Notebook: a nanobody against a BlaI/MecI/CopY family transcriptional regulator

The chemical problem at this site was charge. The target is a BlaI/MecI/CopY family transcriptional regulator from the PVC group, a family of DNA-binding repressors, and the face considered here is crowded with arginines. A binder needs acids to answer them, yet charge pairs alone seldom make a good interface, so it must also find the small nonpolar and polar patches between them. The binder was a nanobody of 113 residues. Nothing was tested at the bench: the structures, and every effect on binding described below, are a model's predictions.

Target sequence: MDRCEPDKLSRRERQIMDLLFENKELSALDVQERMEDAPGYSAVRTMLRLLEEKGHVTHRTSGRKYLYTPVQSRRSASRGAMRRLLNTFFDNSAEQAIASLLDISSGKLNPEEYGRLSALIEKAKRR
Starting nanobody: QVQLQESGGGLVQPGGSLRLSCAASGTSSSLYSMGWYRQAPGKERELVASINDDGEIKYAESVEGRFTISRDNVKNTLYLQMNSLKPEDTAMYYCRDYIFYSWGQGTQVTVSS

Predicted structure:
Amino acid sequence: MDRCEPDKLSRRERQIMDLLFENKELSALDVQERMEDAPGYSAVRTMLRLLEEKGHVTHRTSGRKYLYTPVQSRRSASRGAMRRLLNTFFDNSAEQAIASLLDISSGKLNPEEYGRLSALIEKAKRR
Amino acid sequence: QVQLQESGGGLVQPGGSLRLSCAASGTSSSLYSMGWYRQAPGKERELVASINDDGEIKYAESVEGRFTISRDNVKNTLYLQMNSLKPEDTAMYYCRDYIFYSWGQGTQVTVSS
Repeated sequence: MDRCEPDKLSRRERQIMDLLFENKELSALDVQERMEDAPGYSAVRTMLRLLEEKGHVTHRTSGRKYLYTPVQSRRSASRGAMRRLLNTFFDNSAEQAIASLLDISSGKLNPEEYGRLSALIEKAKRR
Repeated sequence: QVQLQESGGGLVQPGGSLRLSCAASGTSSSLYSMGWYRQAPGKERELVASINDDGEIKYAESVEGRFTISRDNVKNTLYLQMNSLKPEDTAMYYCRDYIFYSWGQGTQVTVSS
């Protein structure tokens, strides 16, 4: 079975995913009505089917229509992206990843932000 | 990359039960966000059940109430308990890892009278 990469979403597919993350459940018509510069209904249905084949959405029946939802919550999807980044570039080391983020952010954090980061670290140590 | 291997498929009569297993191995084998999919001949692959790292579970409406997804992070194994099986449940069943987008090879489930 060929794998589809989540990062290979078309611009339109990404628009649809954003709408689904912002709204719990949407029909194909709901998606079309909310899309900026919306394509035809058939095209929207085709994109939703493709997103489902790629594993990004699922649906349930409500009356005579489907209601689509993301398979993962936005929070879960973003945590997965972080785990992939750690695995790919940082040998699954949070320390290396944090060091890199601080390096990139050099001079862009104020003392209050550093204080909050230190507090998060202290909180994590207690668990 | 994570490697996934399904097992537990087979031939069963309508109304019967099967339990599918998906063993995860590889560089990062902890189970976080995982799912079961199925593909019947001539049909598109569809989501059956998913469980995310928060423990939230989703089911396809066609299986809700009959199937139960669970995971054992000590054994790094995802399960699908399938009860009250129907002929329309006949399909190749695949395990999926949402972190690394891996698929298993599949295990066949056949429900026939």

Numbers run sequentially along each chain as shown, not by an antibody scheme. On the target, R75, R79, R83 and R84 lay on helices, with R49 and R60 nearby. V71 and Q72 formed a less charged loop patch, and D7 and E53 were rare acids. In the starting model, the binder's D53 (CDR2) formed salt bridges with the target's R79 and R83, D54 paired with R75, and framework E44 paired with R49. Framework L47 rested against T58 and V71, while CDR3 supplied a run of mostly aromatic side chains.

The first candidate carried Y98→L + Y101→F, both in CDR3. Y98 had lain against the target's V71 and Q72; Y101 had touched P6 and R84 and hydrogen-bonded to R84. The modelled interface improved, and this became the running best. L98 kept only Q72, while F101 met H56 and R84. The binder's unchanged R96 gained a hydrogen bond to the backbone of G55. Losing two hydroxyls made the loop less polar, which may have helped, but the two substitutions were not separated.

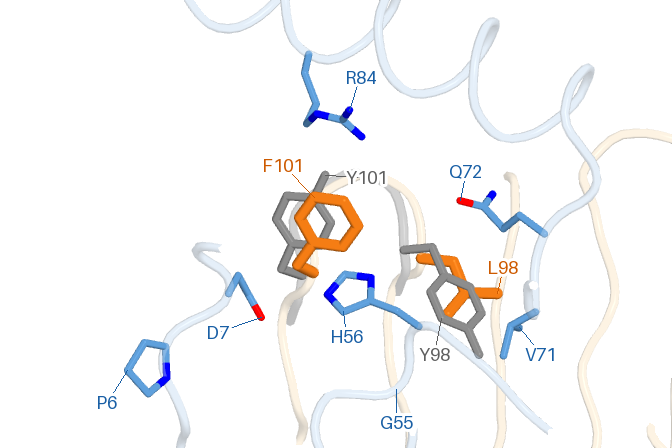
Y98→L and Y101→F near the target's G55, H56, V71, Q72 and R84, with old side chains in gray, new ones in orange and target residues in blue. The close-ups each come from a single predicted structure, whose polar contacts are dashed; the text follows the consensus of the predictions, so the two can differ.

The next candidate combined Y32→N (CDR1), D54→E (CDR2) and R96→K (CDR3). Y32 had contacted and hydrogen-bonded to the target's R83, D54 had held a salt bridge with R75, and R96 had hydrogen-bonded to the backbones of K54 and G55. The candidate was predicted to bind more tightly and replaced the running best. N32 still touched R83, E54 kept the pairing with R75, and K96 formed a salt bridge with D7 while keeping a hydrogen bond to the backbone of K54. That new pairing of opposite charges is a plausible contributor, though no single substitution can be credited.

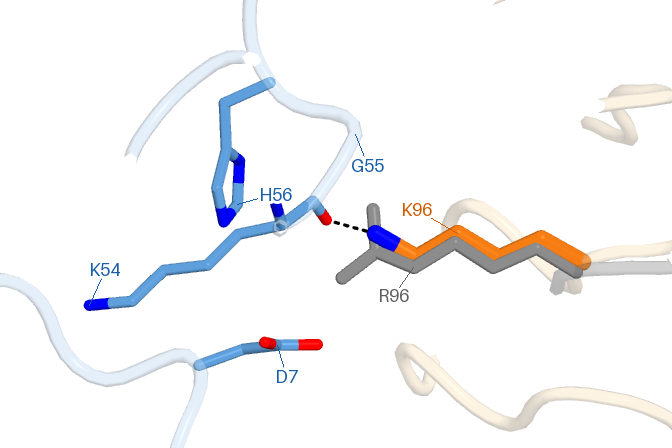
R96→K in CDR3, drawn with the target's D7, K54, G55 and H56.

N52→D, in CDR2, was then made alone. N52 had only grazed the target's S76. The single change came out ahead in the prediction and was carried forward. D52 made a firmer contact with S76, and the binder's W103 gained a hydrogen bond to D7. An extra negative charge probably suits so basic a surface, although the model showed no salt bridge from D52 itself.

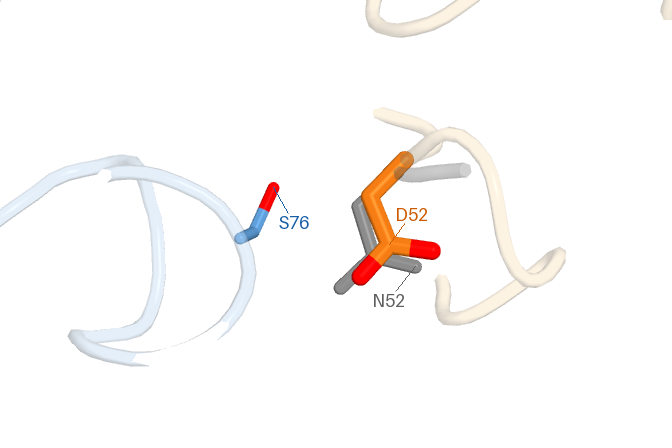
N52→D in CDR2, drawn with the target's S76.

A candidate with N32→Y + I99→N + F100→L followed. N32 had lightly touched the target's R83. In CDR3, I99 had sat against G80 and R83, its backbone hydrogen-bonded to R84, and F100 had lain against R84 and N87. This was a poorer predicted binder, and the running best stood. Y32 contacted R83 more fully, and N99 hydrogen-bonded to Q72 but lost R83. L100 lost N87, as did the binder's Q1. Trading nonpolar and aromatic surface for a polar amide and a smaller side chain may have cost more than the new hydrogen bond returned.

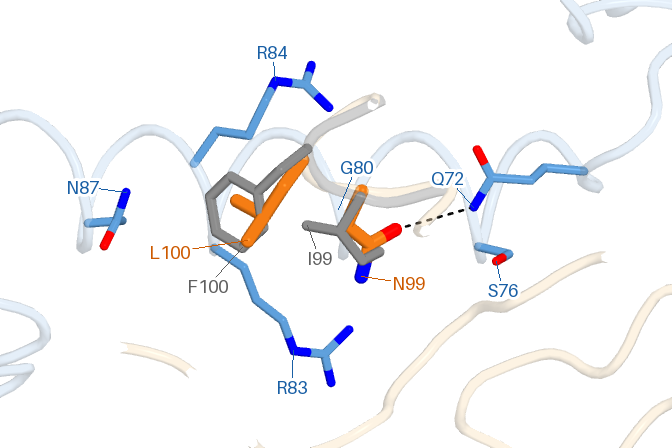
I99→N and F100→L, drawn with the target's Q72, S76, G80, R83, R84 and N87.

Next came D53→G + K96→V + I99→A. These removed D53, which paired with the target's R79 and R83; K96, which paired with D7 and hydrogen-bonded to the backbone of K54; and I99, the neighbor of G80 and R83. The prediction was essentially level, so the running best was kept. G53 made a backbone hydrogen bond to S76, V96 held no lasting contact, and A99 kept only the backbone hydrogen bond to R84. The binder's R45 also lost its salt bridge with E53. The contacts do not explain why so many losses left the prediction unmoved.

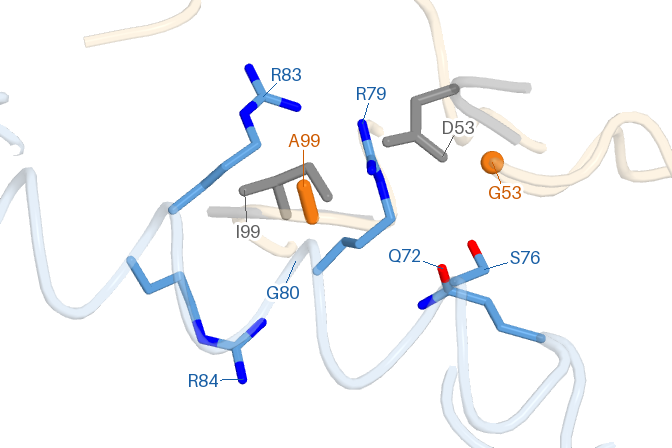
D53→G and I99→A, drawn with the target's Q72, S76, R79, G80, R83 and R84.

L98→Y was tried alone, restoring the starting tyrosine in the new background. L98 had touched the target's Q72. The result was a large predicted loss, and the substitution was not kept. Y98 actually touched more: it lay against V71 and Q72 and hydrogen-bonded to the backbone of G55. Elsewhere, Q1 lost its hydrogen bond to N87 and W103 lost the one to D7. The bulkier, more polar side chain may fit this loop less well, but its own contacts do not show why.

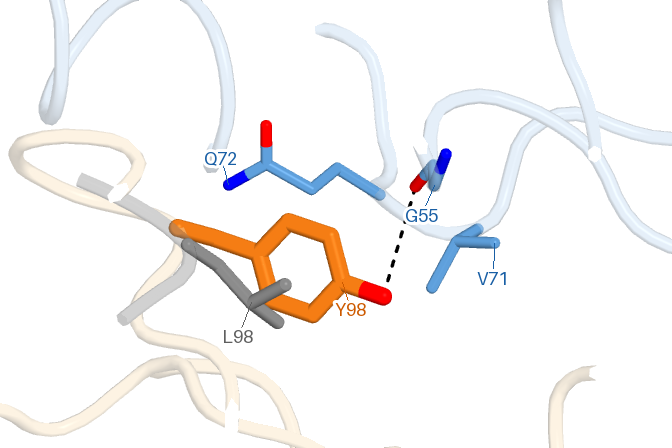
L98→Y in CDR3, drawn with the target's G55, V71 and Q72.

Another CDR3 candidate carried K96→W + L98→N + I99→W. At the outset K96 paired with the target's D7, L98 touched Q72, and I99 sat against G80 and R83. The modelled interface deteriorated, leaving the running best in place. W99 gained hydrogen bonds to Q72 and S76 and spread over R79, G80 and R83; W96 moved to G55, and N98 stayed on Q72. The K96 and R45 salt bridges were lost, but they had also vanished in the level candidate, so their loss alone is not a sufficient explanation.

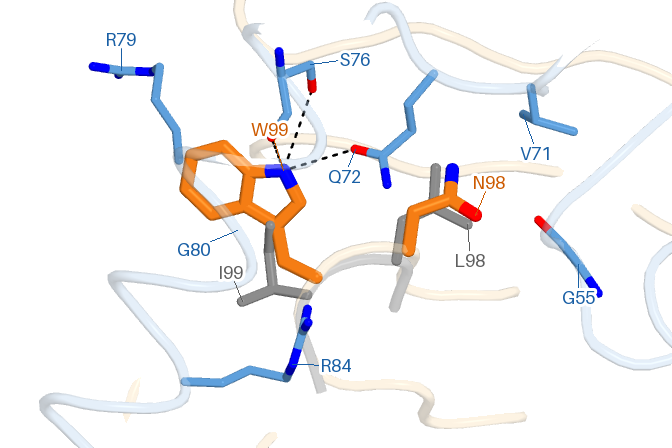
L98→N and I99→W, drawn with the target's G55, V71, Q72, S76, R79, G80 and R84.

N32→I + L98→Y paired a CDR1 change with the CDR3 tyrosine. N32 had brushed the target's R83, and L98 had touched Q72. The candidate fell far behind in the prediction and was set aside. I32 rested against R83, Y98 reached V71 and Q72, and D52 and D53 each hydrogen-bonded to S76, while I99 lost G80. Since L98→Y alone had already brought a large predicted loss, it probably accounted for part of this one; the effect of I32 remains unresolved.

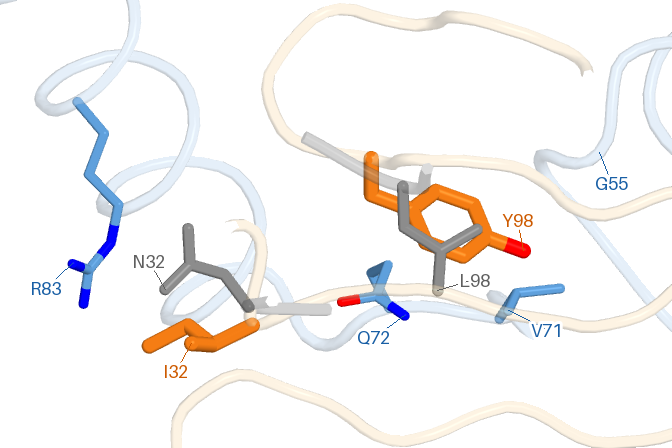
N32→I and L98→Y, drawn with the target's G55, V71, Q72 and R83.

L98→T tested the same CDR3 position on its own, again starting from a leucine that touched the target's Q72. It was predicted to bind much more weakly, and leucine was retained. T98 still contacted Q72 and added a hydrogen bond to it, while W103 lost its hydrogen bond to D7. A smaller, more polar side chain offers less nonpolar surface, a likely reason that the added hydrogen bond did not compensate.

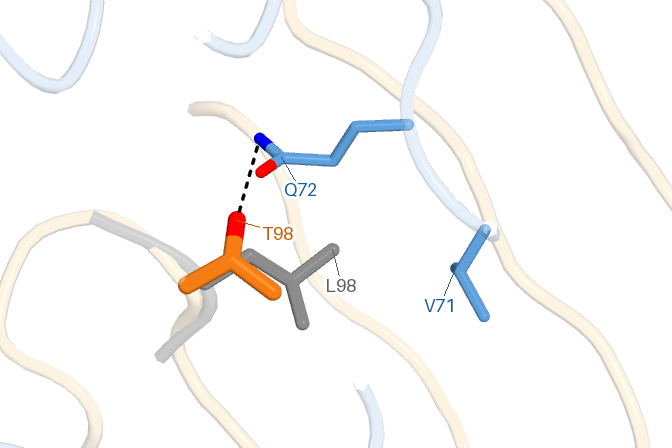
L98→T in CDR3, drawn with the target's V71 and Q72.

The following candidate joined N32→Y + L98→Y + I99→V. The residues replaced had, in turn, grazed the target's R83, touched Q72, and sat against G80 and R83. It came out behind in the prediction, though by less than L98→Y alone, and was not carried forward. Y32 met R83, Y98 lay against V71 and Q72, and V99 kept R83 and the backbone hydrogen bond to R84 but lost G80. W103 lost both D7 and K54. Tyrosine at 98 was again a likely liability; whether either companion softened it cannot be told.

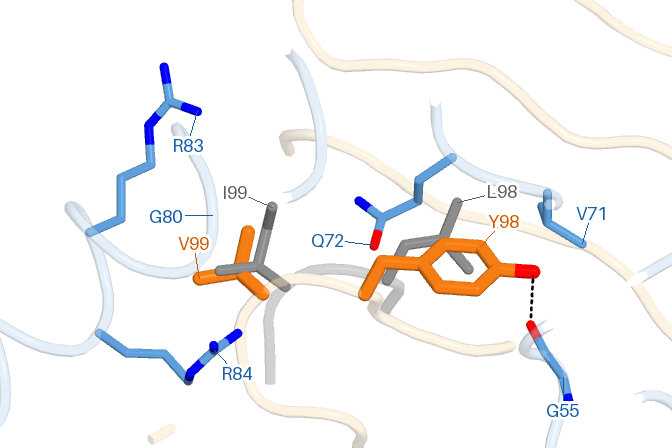
L98→Y and I99→V, drawn with the target's G55, V71, Q72, G80, R83 and R84.

S33→R + E54→Y + L98→K changed all three CDRs. S33 had lightly touched the target's Q72 and S76, E54 had paired with R75, and L98 had touched Q72. The predicted loss was large, and the running best was unchanged. The model did not settle on a reliable binding arrangement, so no new contacts can be read. Adding two positive charges and removing an acid would be expected to suit an arginine-rich surface poorly.

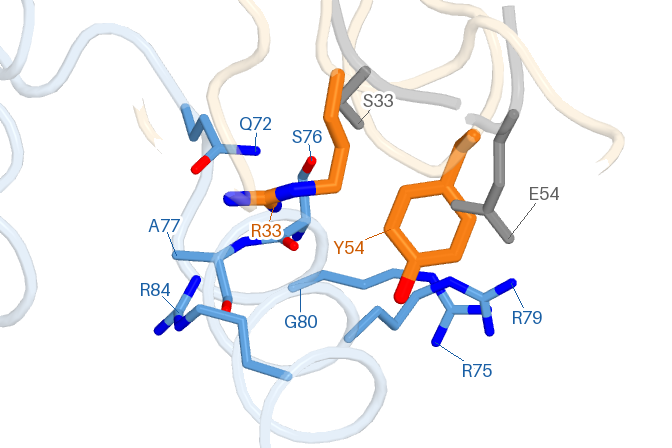
S33→R and E54→Y laid onto the earlier design's pose, with the target's Q72, R75, S76, A77, R79, G80 and R84.

In CDR2, S50→D + D52→E came next. S50 had just reached the target's V71, and D52 had contacted S76. This was a far poorer predicted binder, and neither change was kept. Again the arrangement was too uncertain to interpret. A charged side chain near nonpolar V71 is a possible fault, but the longer acid at 52 could equally have contributed.

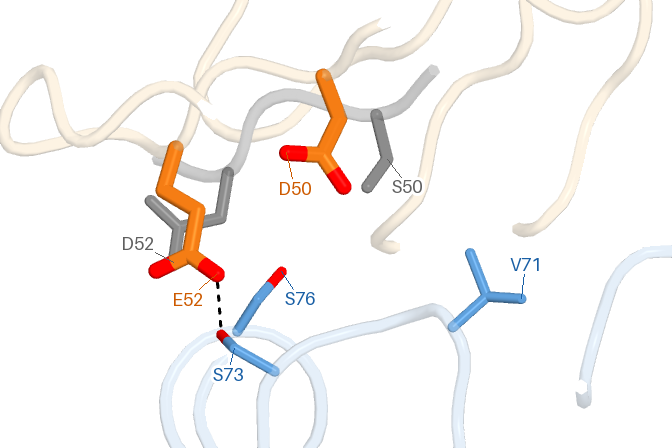
S50→D and D52→E, drawn with the target's V71, S73 and S76.

F100→H was examined alone. F100, in CDR3, had lain against the target's R84 and N87. The candidate was predicted to bind more weakly, so phenylalanine stayed. H100 held no lasting contact with the target, and Q1 lost its hydrogen bond to N87. Histidine's smaller, more polar ring probably gave up nonpolar contact that phenylalanine had supplied.

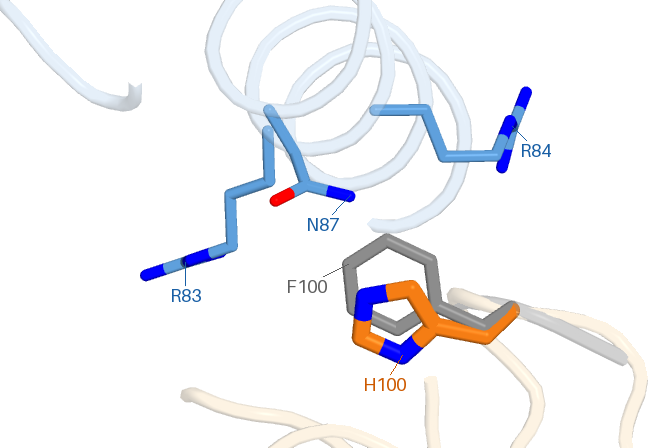
F100→H in CDR3, drawn with the target's R83, R84 and N87.

K58→M + I99→V combined CDR2 and CDR3. K58 had hydrogen-bonded to the backbones of the target's P70 and V71; I99 had sat against G80 and R83. No real difference was predicted, and the running best was retained. M58 exchanged hydrogen bonds for contact with V71, while V99 kept every contact I99 had made. Valine is nonpolar and only slightly smaller than isoleucine, which may be why the pair was tolerated.

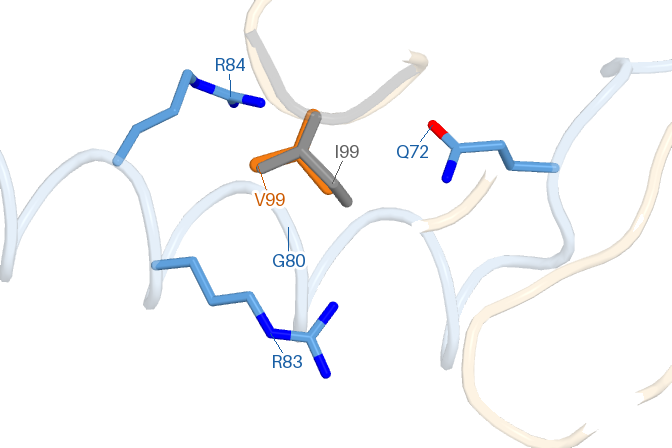
I99→V in CDR3, drawn with the target's Q72, G80, R83 and R84.

Three neighboring CDR3 residues changed in L98→I + I99→A + F100→E. They had touched the target's Q72, its G80 and R83, and its R84 and N87, respectively. A large predicted loss followed, and none was adopted. I98 shifted to V71, A99 only skimmed Q72 and lost the backbone hydrogen bond to R84, and E100 found no lasting partner. The new acid did not pair with nearby R84 in the model, so its charge probably did not repay the lost aromatic surface.

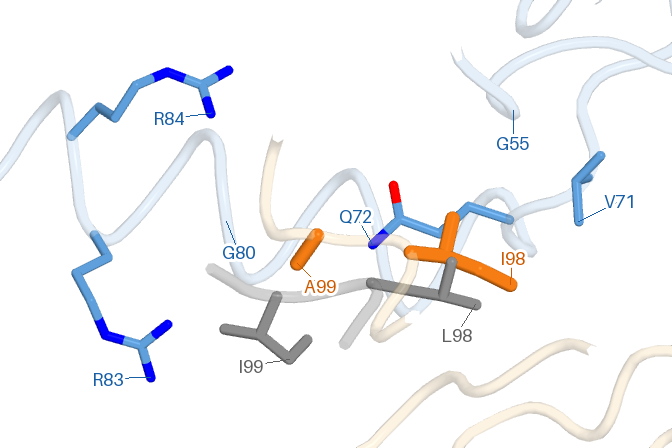
L98→I and I99→A, drawn with the target's G55, V71, Q72, G80, R83 and R84.

S33→M + F101→V linked CDR1 with the end of CDR3. S33 had grazed the target's Q72 and S76, and F101 had touched D7, H56 and R84. The pair made a poorer predicted binder, and the running best stood. M33 reached R79 and G80, but V101 kept only D7. The smaller, nonaromatic valine likely covered less of the target than phenylalanine had, though the effect of M33 was not isolated.

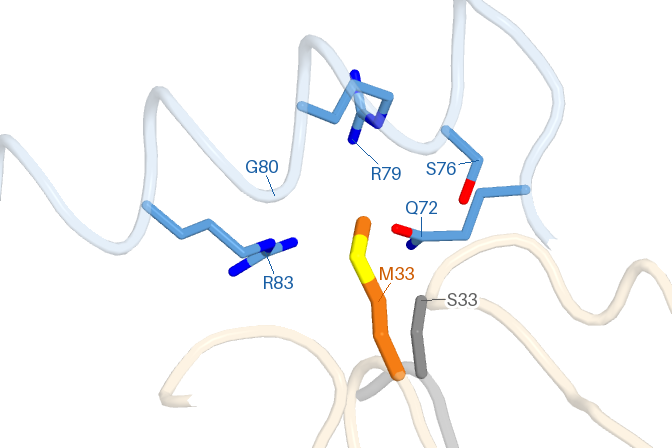
S33→M in CDR1, drawn with the target's Q72, S76, R79, G80 and R83.

S50→I + E54→R altered CDR2. S50 had barely met the target's V71, while E54 had held its salt bridge with R75. The modelled interface deteriorated, and both changes were dropped. I50 gained contact with V71, but R54 placed a like charge beside R75, and hydrogen bonds from R45, K58 and E61 to the target's backbone were lost. Repulsion between the two arginines is a likely part of the cost.

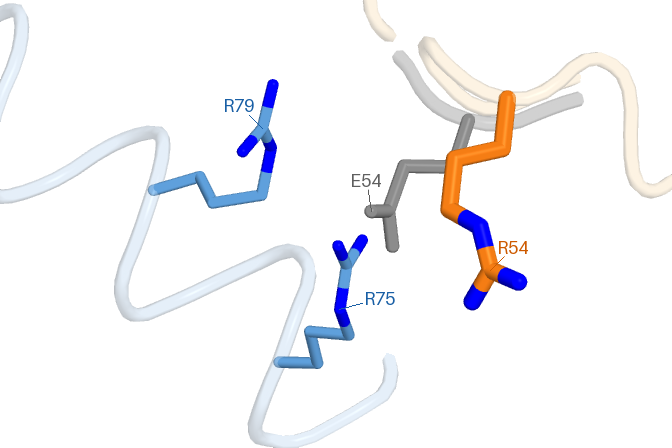
E54→R in CDR2, drawn with the target's R75 and R79.

S33→D + L98→F + F100→H spanned CDR1 and CDR3. Their predecessors had touched the target's Q72 and S76, its Q72, and its R84 and N87. The candidate fell far behind in the prediction and was not retained. No dependable arrangement emerged, so the new contacts are unknown. F100→H had been unfavorable alone and may have contributed; the other two changes cannot be judged separately.

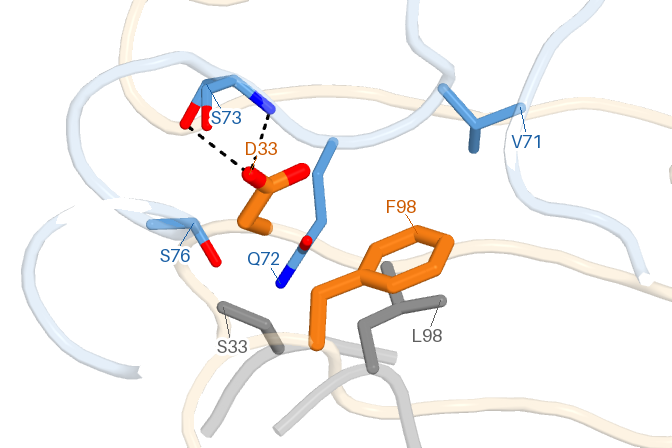
S33→D and L98→F, drawn with the target's V71, Q72, S73 and S76.

E54→Q + K96→Q replaced two charged side chains with neutral amides. E54 had paired with the target's R75, and K96 with D7 while also hydrogen-bonding to the backbone of K54. A large predicted loss resulted, and both charged residues were kept. Q54 only skimmed R75 and R79; Q96 kept the hydrogen bond to K54 but not the salt bridge. Losing both charge pairs is the likely reason, though their separate shares are unknown.

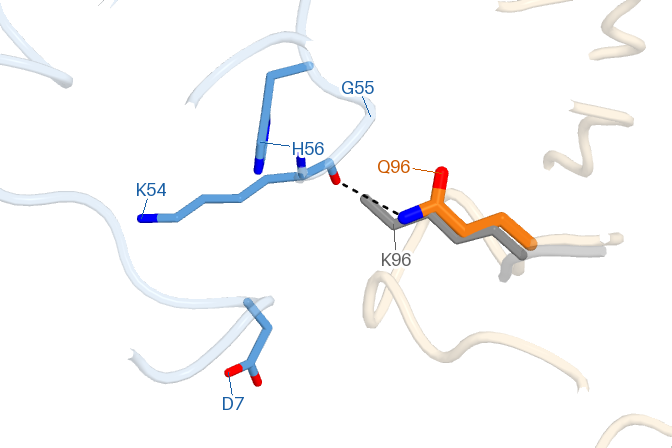
K96→Q in CDR3, drawn with the target's D7, K54, G55 and H56.

With all candidates compared, the overall best was the design that had taken up N52→D. It differed from the start by Y32→N + N52→D + D54→E + R96→K + Y98→L + Y101→F, and its predicted gain over the start was large.

Final nanobody: QVQLQESGGGLVQPGGSLRLSCAASGTSSSLNSMGWYRQAPGKERELVASIDDEGEIKYAESVEGRFTISRDNVKNTLYLQMNSLKPEDTAMYYCKDLIFFSWGQGTQVTVSS

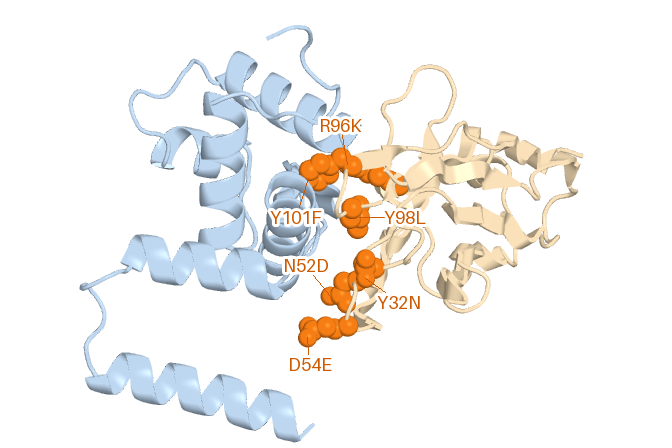
The whole final complex, with the target in pale blue, the binder in pale orange, and side chains that differ from the start as orange spheres.

What this target appears to want is acids in CDR2 and a compact, largely nonpolar CDR3. At 54, the predictions favor glutamate facing the target's R75; neutral and positive replacements fell behind, always with companions. At 52, aspartate beat asparagine on its own, but negative charge is not the whole story, since glutamate there failed alongside S50→D. D53 bridges R79 and R83 in the model, yet one level candidate lacked it, so its importance is unsettled.

In CDR3, leucine at 98 has the clearest support: tyrosine and threonine were each much poorer alone, and every other replacement fell behind in combination. Phenylalanine at 100 is favored beside R84 and N87, with histidine poorer alone. At 99, a nonpolar side chain such as isoleucine or valine looks suitable; alanine gave mixed results in combinations. F101 seems worth keeping, though its loss was tested only beside S33→M. K96 offers a useful partner for D7, but its value is uncertain because a level candidate had valine there.

The predictions advise against positive charge near R75, polar replacements at 98, and giving up the aromatic ring at 100. They also caution against counting contacts as proof of strength: several candidates gained hydrogen bonds and still came out behind.